# Mutating a minibinder against a bacterial NAD(P)H-binding protein

The target is a bacterial NAD(P)H-binding protein: MKIVFIGATGMLGKPVAQQLIAEGHELTLLGRNENKLKELFPLATIIQGDIFDKSSLIKAFAGQDAVYMNLSVGQSSKEKDPQPEREGIENILAVAKETTIRRIACISSLVHLYQGMNGYNWWAFRIKQDAVKRIKNSGIPYTLFYPSTFMETFPYQMMQGKKIAAMGRSLMPMWFIAADDYAKQVARSFTILKDESREYNVQGPGPYTFEEATKVFIANYQKAKLSVLRMPLGLAKFIGSFNQKLNYVWHICEALNKYPEKFESQQTWDELGKPTIRLADFAKNL

The starting design is a 65-residue minibinder: MDDEEDNEFEKAYNEFEKELKKLMKSGGGFDKKILKKYKKAKKKFSKALDKFFDRQEDKNFFDNY

Predicted structure:
Amino acid sequence: MKIVFIGATGMLGKPVAQQLIAEGHELTLLGRNENKLKELFPLATIIQGDIFDKSSLIKAFAGQDAVYMNLSVGQSSKEKDPQPEREGIENILAVAKETTIRRIACISSLVHLYQGMNGYNWWAFRIKQDAVKRIKNSGIPYTLFYPSTFMETFPYQMMQGKKIAAMGRSLMPMWFIAADDYAKQVARSFTILKDESREYNVQGPGPYTFEEATKVFIANYQKAKLSVLRMPLGLAKFIGSFNQKLNYVWHICEALNKYPEKFESQQTWDELGKPTIRLADFAKNL
Amino acid sequence: MDDEEDNEFEKAYNEFEKELKKLMKSGGGFDKKILKKYKKAKKKFSKALDKFFDRQEDKNFFDNY
Repeated sequence: MKIVFIGATGMLGKPVAQQLIAEGHELTLLGRNENKLKELFPLATIIQGDIFDKSSLIKAFAGQDAVYMNLSVGQSSKEKDPQPEREGIENILAVAKETTIRRIACISSLVHLYQGMNGYNWWAFRIKQDAVKRIKNSGIPYTLFYPSTFMETFPYQMMQGKKIAAMGRSLMPMWFIAADDYAKQVARSFTILKDESREYNVQGPGPYTFEEATKVFIANYQKAKLSVLRMPLGLAKFIGSFNQKLNYVWHICEALNKYPEKFESQQTWDELGKPTIRLADFAKNL
Repeated sequence: MDDEEDNEFEKAYNEFEKELKKLMKSGGGFDKKILKKYKKAKKKFSKALDKFFDRQEDKNFFDNY
């Protein structure tokens, strides 16, 4: 399948792009930094471009079958800034309708479904919610992925030196998913889907509360003895009033602490394959 | 990882929390010395947070534009 891949340099885009290439898909990587893409993917076709520039999208989409998008709001982004999941997706859909594109695939999240629950209202989740609606209403066959929390959150988002930075304390179950298992499911979806649209909840092998998952990760991490530095949600909210990046993290953690996740991935497992990476083994093999 | 930078971040956080508690006990700004110490600790901690997040930038999950 001829696929335009957007966001291949992101930590969650890279394993998906690599899996698609390994399975024999023809990838065109679209990105602003051509040199970094060539360094990471020296054998891939690369088009330098910008999702906010329709001309670059027309060039990249010519003769292609599908688009995969690994896009989200950044920690430093403000609501008024151009947004990849707002203006970017609007451009992508507009150009796709005028080209040979017959499938739009996009990563979203389970936790963004907390938008509108218990009075929770955050502009970044509203943008993600609107992006899903635009894709579903585009008239183009679509694949939407709603992953649980990635195991990669521990080493790449929470860990600093020998500390795990935790925010709040959740009793809600979470089905942590490894990026490599997600990548296999994405690749399988491009192989099996024809004209049908799908929404896949993407969940790992077993649930943990965040507290339980942190203990499992620390117990199995081989390179150091880790300890937890905990910040209460109320304090994080207050700090967020004067630090924009912590404001972003506070909104995510508020939702993660309170979203009532349940197992909803049986269809995903049956159609795309069962995840095999356990959190303990993920931590051990870092 | 840099143990000195981990120490500085945690130290800045603890100092901020300490001065915030003092400010709240004093009625939220009626003591100018407490308010001044709080503002200094707040600024120092906000800078430490920015450094923490800057180290995470190359580990972003997505293309965030």

All structures and changes in binding described here are computed predictions, and none has been checked by measurement.

1. The first variant is N64D, in the binder's C-terminal tail. Asn64 hydrogen-bonds to the backbone of the target's Ser72 and Val73 and rests against Val73 and Gly74. In the prediction, the variant comes out level with the starting design, which remains the running best. Asp64 makes a backbone hydrogen bond with the target's Arg32 instead, while its neighbour Asp63 gives up backbone bonds to the target's Asn70 and Ser72 and finds Thr9. The tail seems to trade one set of polar contacts for another of similar worth.

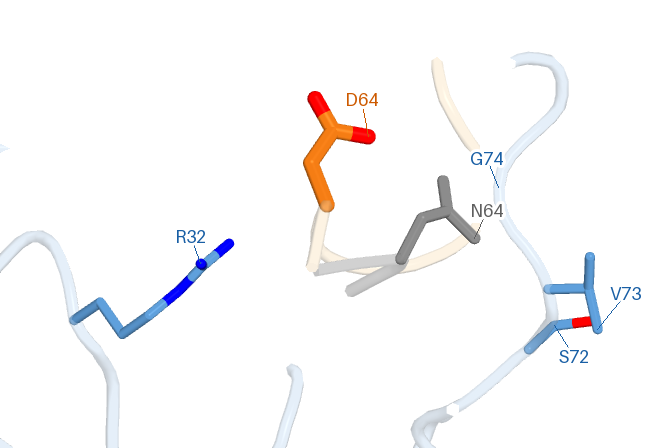
N64D near the target's Arg32, Ser72, Val73 and Gly74, with the old side chain in gray, the new one in orange and target residues in blue. Dashes in these pictures mark polar contacts in a single prediction; some don't hold up in repeat predictions, and the text doesn't count them.

2. D2S changes the binder's N-terminal loop, where Asp2 has no lasting contact with the target. Predicted binding is about the same, and the mutation is dropped. Ser2 finds no partner either, which probably explains why removing the charge matters so little.

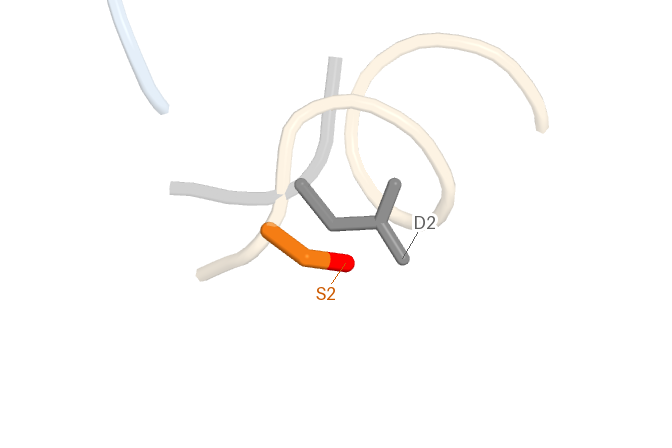
D2S, with no target residue close enough to be drawn.

3. M1L/Y13I pairs a mutation at the binder's free N-terminus with one in helix 1, where Tyr13 lies against the target's Leu229, Met231 and Leu235. This variant comes out far behind in the prediction. Leu1 stays clear of the target, Ile13 only grazes Leu229, and the binder's tail loses several hydrogen bonds. The likely cause is that a short, branched side chain cannot reach the hydrophobic patch that tyrosine covers, although Y13I is not tested alone.

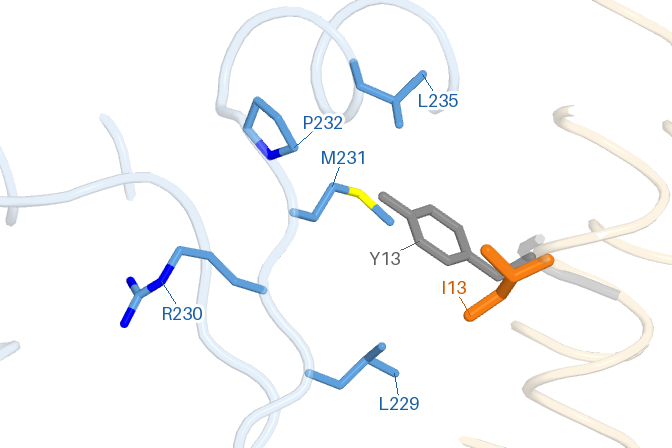
Y13I beside the target's Leu229, Arg230, Met231, Pro232 and Leu235.

4. L49K alters helix 2 of the binder, where Leu49 sits against the target's Asn243 and Leu246. The prediction puts it far behind the running best. The complex has no reliable modelled pose, so the lysine's contacts cannot be read. A plausible explanation is that it brings a charge into a sheltered, largely nonpolar spot, where losing contact with water is costly.

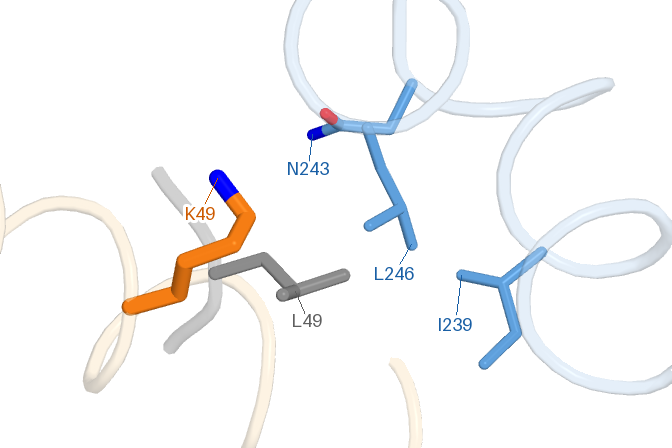
L49K with the target's Ile239, Asn243 and Leu246.

5. Y13R/L20F/F62Y changes Tyr13 again, along with Leu20, which touches the target's Phe238, and the tail's Phe62, which nestles among the target's Leu12, Asn70, Leu71, Ser72 and Ile107. The variant comes out even in the prediction, so the starting design stays. Phe20 and Tyr62 keep their predecessors' partners, and Arg13 holds on to Leu229 but not Met231 or Leu235. Arginine's long aliphatic stem may replace part of the ring better than isoleucine does, though the other mutations could be masking a cost.

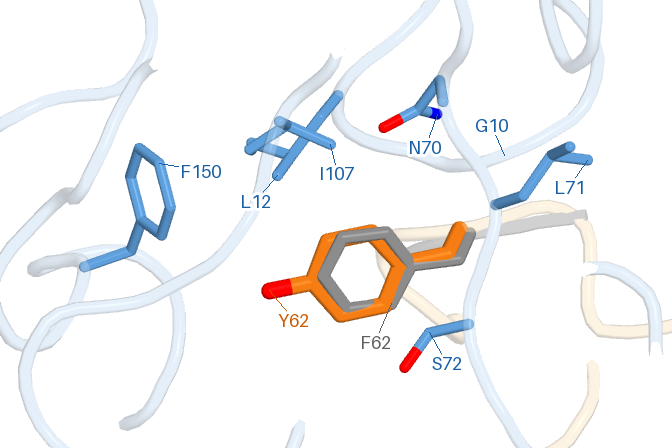
F62Y among the target's Leu12, Asn70, Leu71, Ser72, Ile107 and Phe150.

6. E10K reverses a charge in helix 1, where the binder's Glu10 forms a salt bridge with the target's Lys163. The prediction barely moves, and the mutation is set aside. Lys10 has no stable partner, and the binder's Tyr13 slips off the target's Leu229. The salt bridge appears to be worth little, as is common for ion pairs exposed to water.

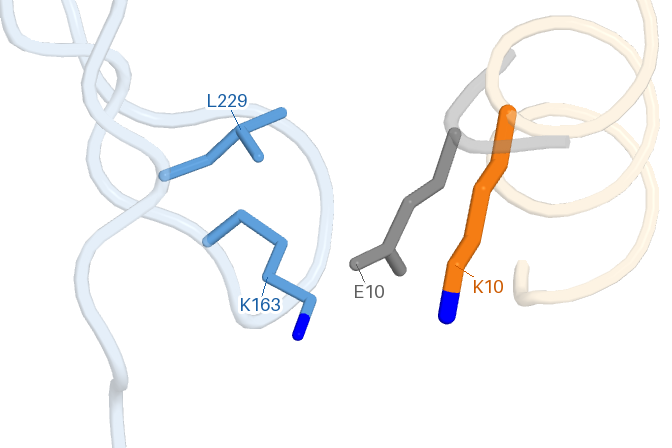
E10K near the target's Lys163 and Leu229.

7. Next is Q56H/Y65W. The binder's Gln56, in helix 2, hydrogen-bonds to the target's Gln160. Its last residue, Tyr65, lies among the target's Arg32, Asp50, Ile51, Phe52, Leu71 and Pro84, with a hydrogen bond to the Ile51 backbone. The pair comes out neither ahead nor behind in the prediction and is not kept. His56 moves to the target's Gln157 and the Met159 backbone, while Trp65 adds a contact with Ile6 but loses the bond to Ile51. The pocket seems to accept a larger ring, with gains and losses roughly cancelling.

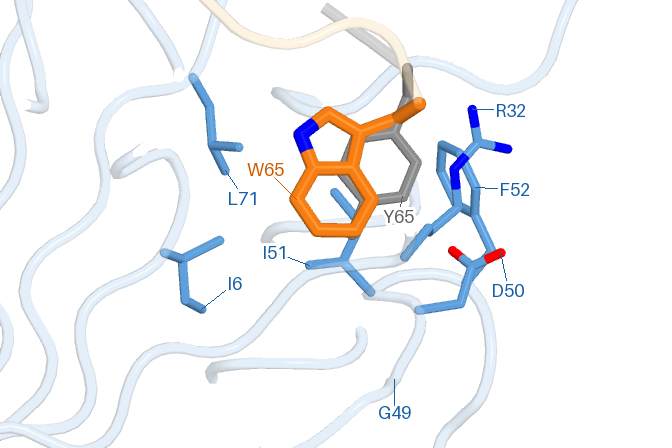
Y65W with the target's Ile6, Arg32, Asp50, Ile51, Phe52 and Leu71.

8. D6A trims a side chain near the start of helix 1, where the binder's Asp6 touches the target's Gly161. It comes out ahead in the prediction and becomes the running best. Ala6 settles against the target's Gln160 and Lys163. Nearby, the binder's Asp3 gains a hydrogen bond to the backbone of the target's Lys162, and the binder's Phe52 gains a backbone hydrogen bond with Gln160. A small, helix-friendly residue probably lets this end of the binder fit the target's loop more closely.

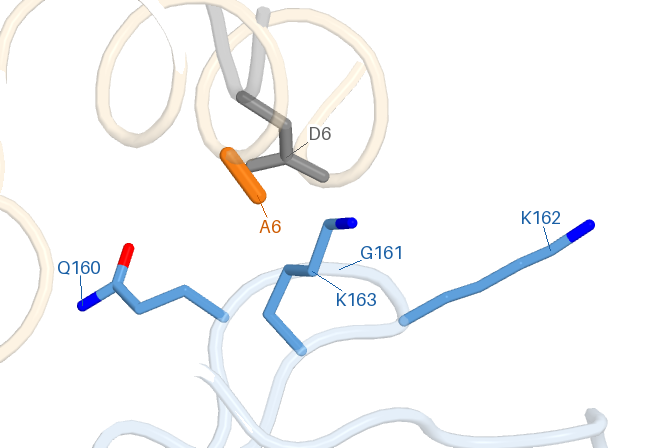
D6A against the target's Gln160, Gly161, Lys162 and Lys163.

9. In D2K/F16I, made on the D6A design, the binder's Asp2 only brushes the target's Gln160 and Gly161, whereas Phe16 in helix 1 meets Phe238, Ile239 and Phe242. The variant falls behind in the prediction and is discarded. Lys2 remains peripheral, and Ile16 reaches only Ile239. Lost packing against the target's aromatic rings is the likelier cause, but the two mutations are not separated.

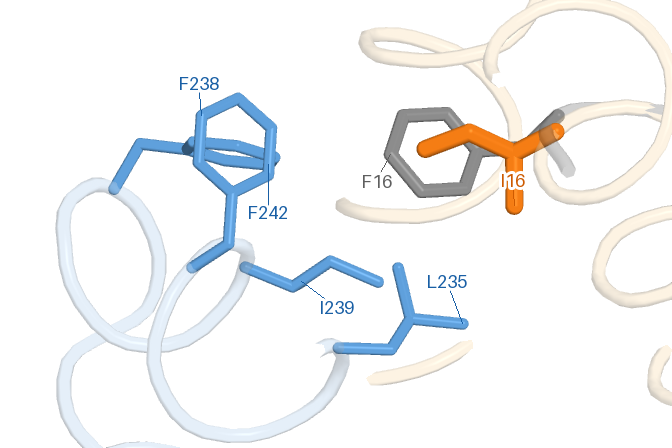
F16I facing the target's Leu235, Phe238, Ile239 and Phe242.

10. N14Y/S46N changes a residue in each binder helix. Asn14 has no regular partner, and Ser46 hardly reaches the target's Asn243. Together they come out ahead in the prediction, and both join D6A in the running best. Tyr14 now lies on the target's Leu229, while Asn46 leans on Phe242 and hydrogen-bonds to Asn243. Some hydrogen bonding to the target's Gln160 is lost. Both larger side chains seem to fill unused space at the edge of the interface, and either could account for the gain.

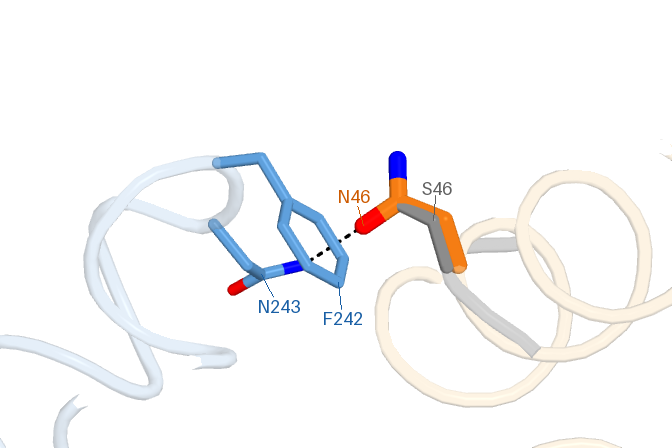
S46N next to the target's Phe242 and Asn243.

11. N64D returns on this new background, where the binder's Asn64 still holds the target's Ser72, Val73 and Gly74. The result is a predicted tie, leaving the running best unchanged. Asp64 turns to the target's Gly31, bonds to the backbone of Arg32 and Asn33, and forms a salt bridge with Arg32. The binder's Asp63 loses its own bridge to that arginine and its backbone bonds to Asn70 and Ser72. One aspartate apparently just takes over from the other.

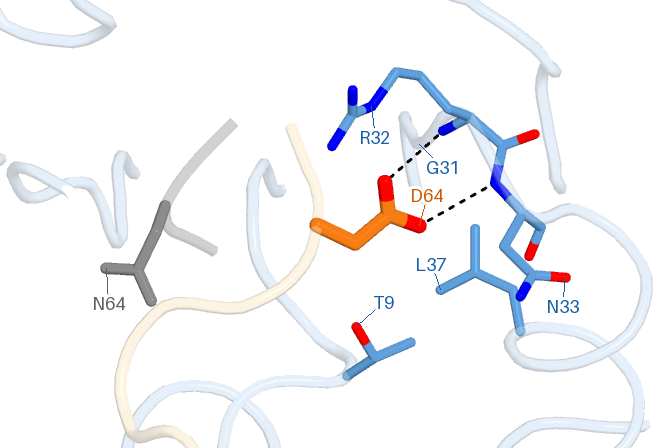
N64D near the target's Thr9, Gly31, Arg32, Asn33 and Leu37, with the old binder laid onto the new pose.

12. F52W/R55A/N64D combines that tail mutation with two in helix 2. The binder's Phe52 rests on the target's Gln160, Arg55 has no persistent contact at this stage, and Asn64 holds the Ser72 loop. The prediction places this variant ahead, and all three mutations carry forward. Trp52 covers the target's Gln160 and Ala165 and makes a backbone hydrogen bond with Gln160, which Ala55 just skims. Asp64 again pairs with Arg32. Since N64D alone makes no difference, the gain probably involves the helix 2 mutations, perhaps a broader ring given room by a smaller neighbour.

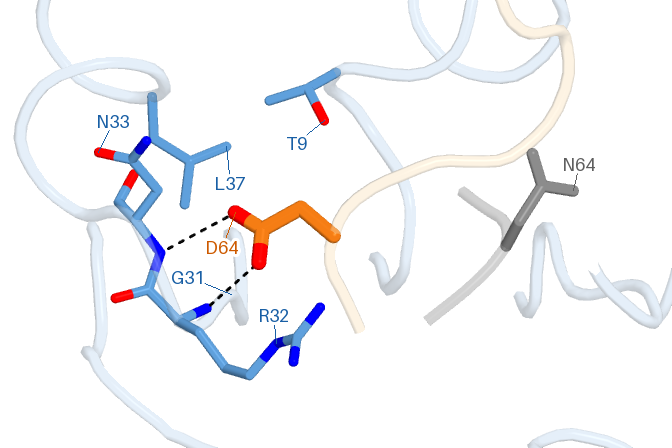
N64D in the triple variant, near the target's Thr9, Gly31, Arg32, Asn33 and Leu37, with the old binder laid onto the new pose.

13. Y38R/F62Y replaces the binder's Tyr38, a helix 2 residue in glancing contact with the target's Phe238, and Phe62, still in its pocket between Leu12 and Ile107. It comes out behind in the prediction, and neither mutation is kept. Both new residues have the same partners as the old, though the binder's Phe16 loses touch with the target's Phe238. The contacts do not clearly explain the drop. F62Y also appears in the neutral variant 5, so it cannot simply be blamed.

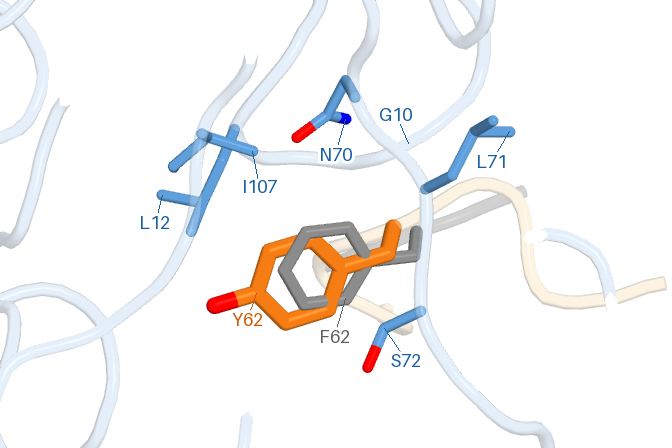
F62Y with the target's Gly10, Leu12, Asn70, Leu71, Ser72 and Ile107.

14. A6R/K59V/N60H touches both ends of the binder. Ala6 now sits lightly by the target's Gln160, Gly161 and Lys163. In the tail, Lys59 lies on the target's Tyr156, and Asn60 shares a backbone hydrogen bond with Met11. The variant lands far behind in the prediction and is dropped. Arg6 contacts Gly161, Val59 shifts to Met11, and His60 keeps the backbone bond, while the binder's Met1 and Asp3 lose their hydrogen bonds to the target's Gln160–Lys162 loop. A bulky cation may suit this lysine-bearing loop poorly, though leaving Tyr156 could also matter.

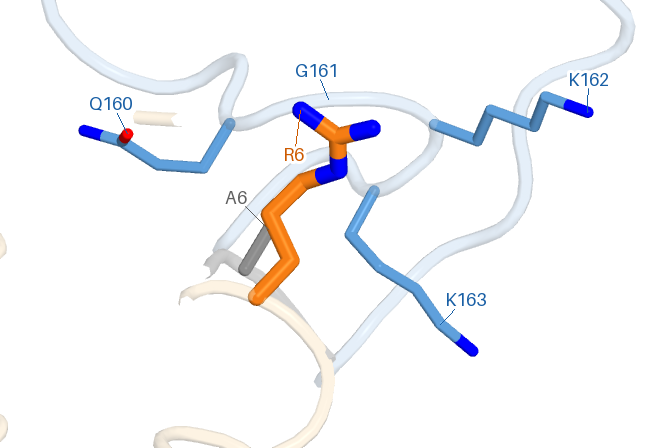
A6R beside the target's Gln160, Gly161, Lys162 and Lys163.

15. L49P/D63F revisits the binder's Leu49, which touches the target's Asn243 and Leu246, and replaces Asp63, now salt-bridged to the target's Lys36. In the prediction, it trails far behind the running best. Pro49 keeps the same neighbours, but proline lacks the backbone NH that a helix needs. Phe63 enters the pocket that the binder's Phe62 has been filling, and the tail loses backbone bonds to the target's Met11 and Leu12. A strained helix, a displaced tail or both could be responsible.

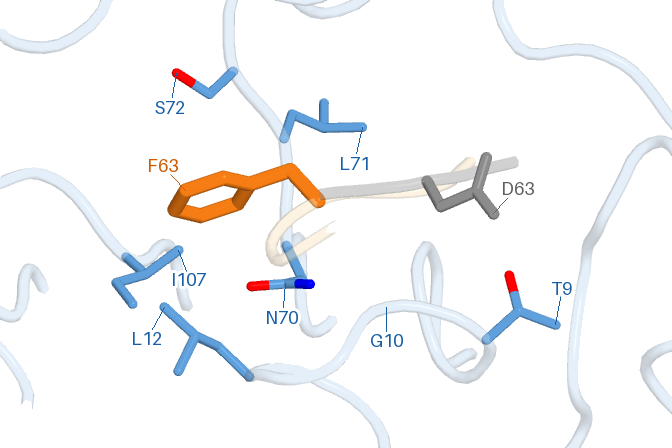
D63F among the target's Thr9, Gly10, Leu12, Asn70, Leu71, Ser72 and Ile107.

The overall best is variant 12, which carries D6A/N14Y/S46N/F52W/R55A/N64D. It comes out far ahead of the starting design in the prediction, with a confidently modelled interface.

Its sequence is: MDDEEANEFEKAYYEFEKELKKLMKSGGGFDKKILKKYKKAKKKFNKALDKWFDAQEDKNFFDDY

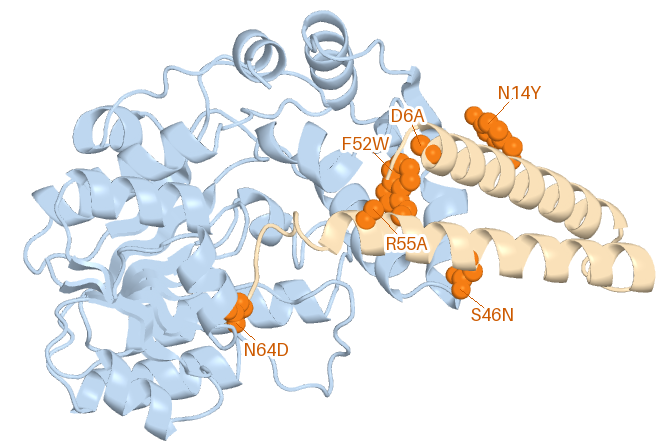
The whole final complex, with the target in pale blue, the binder in pale orange and side chains that differ from the start as orange spheres.

The predictions favor a binder that covers the target's hydrophobic surface from Leu229 to Val249 with large nonpolar side chains. In the best design, these are aromatics at binder positions 9, 13, 14, 16, 45 and 53 and leucines at 20 and 49, with Asn46 and Asp50 hydrogen-bonding to the target's Asn243. Beside the target's Gln160 loop, they favor a small residue at binder position 6 and, tested only in combination, tryptophan at 52 with alanine at 55.

The binder's tail supplies the other anchor. Its backbone pairs with the target's Met11 and Leu12, rings at positions 61, 62 and 65 fill pockets, and an aspartate at 63 or 64 meets the target's Arg32. The charges at binder positions 2 and 10 appear dispensable. The clearest thing to avoid is lysine at 49. On evidence from combined mutations, the predictions also argue against isoleucine at 13 or 16, arginine at 6, proline at 49 and an extra ring at 63.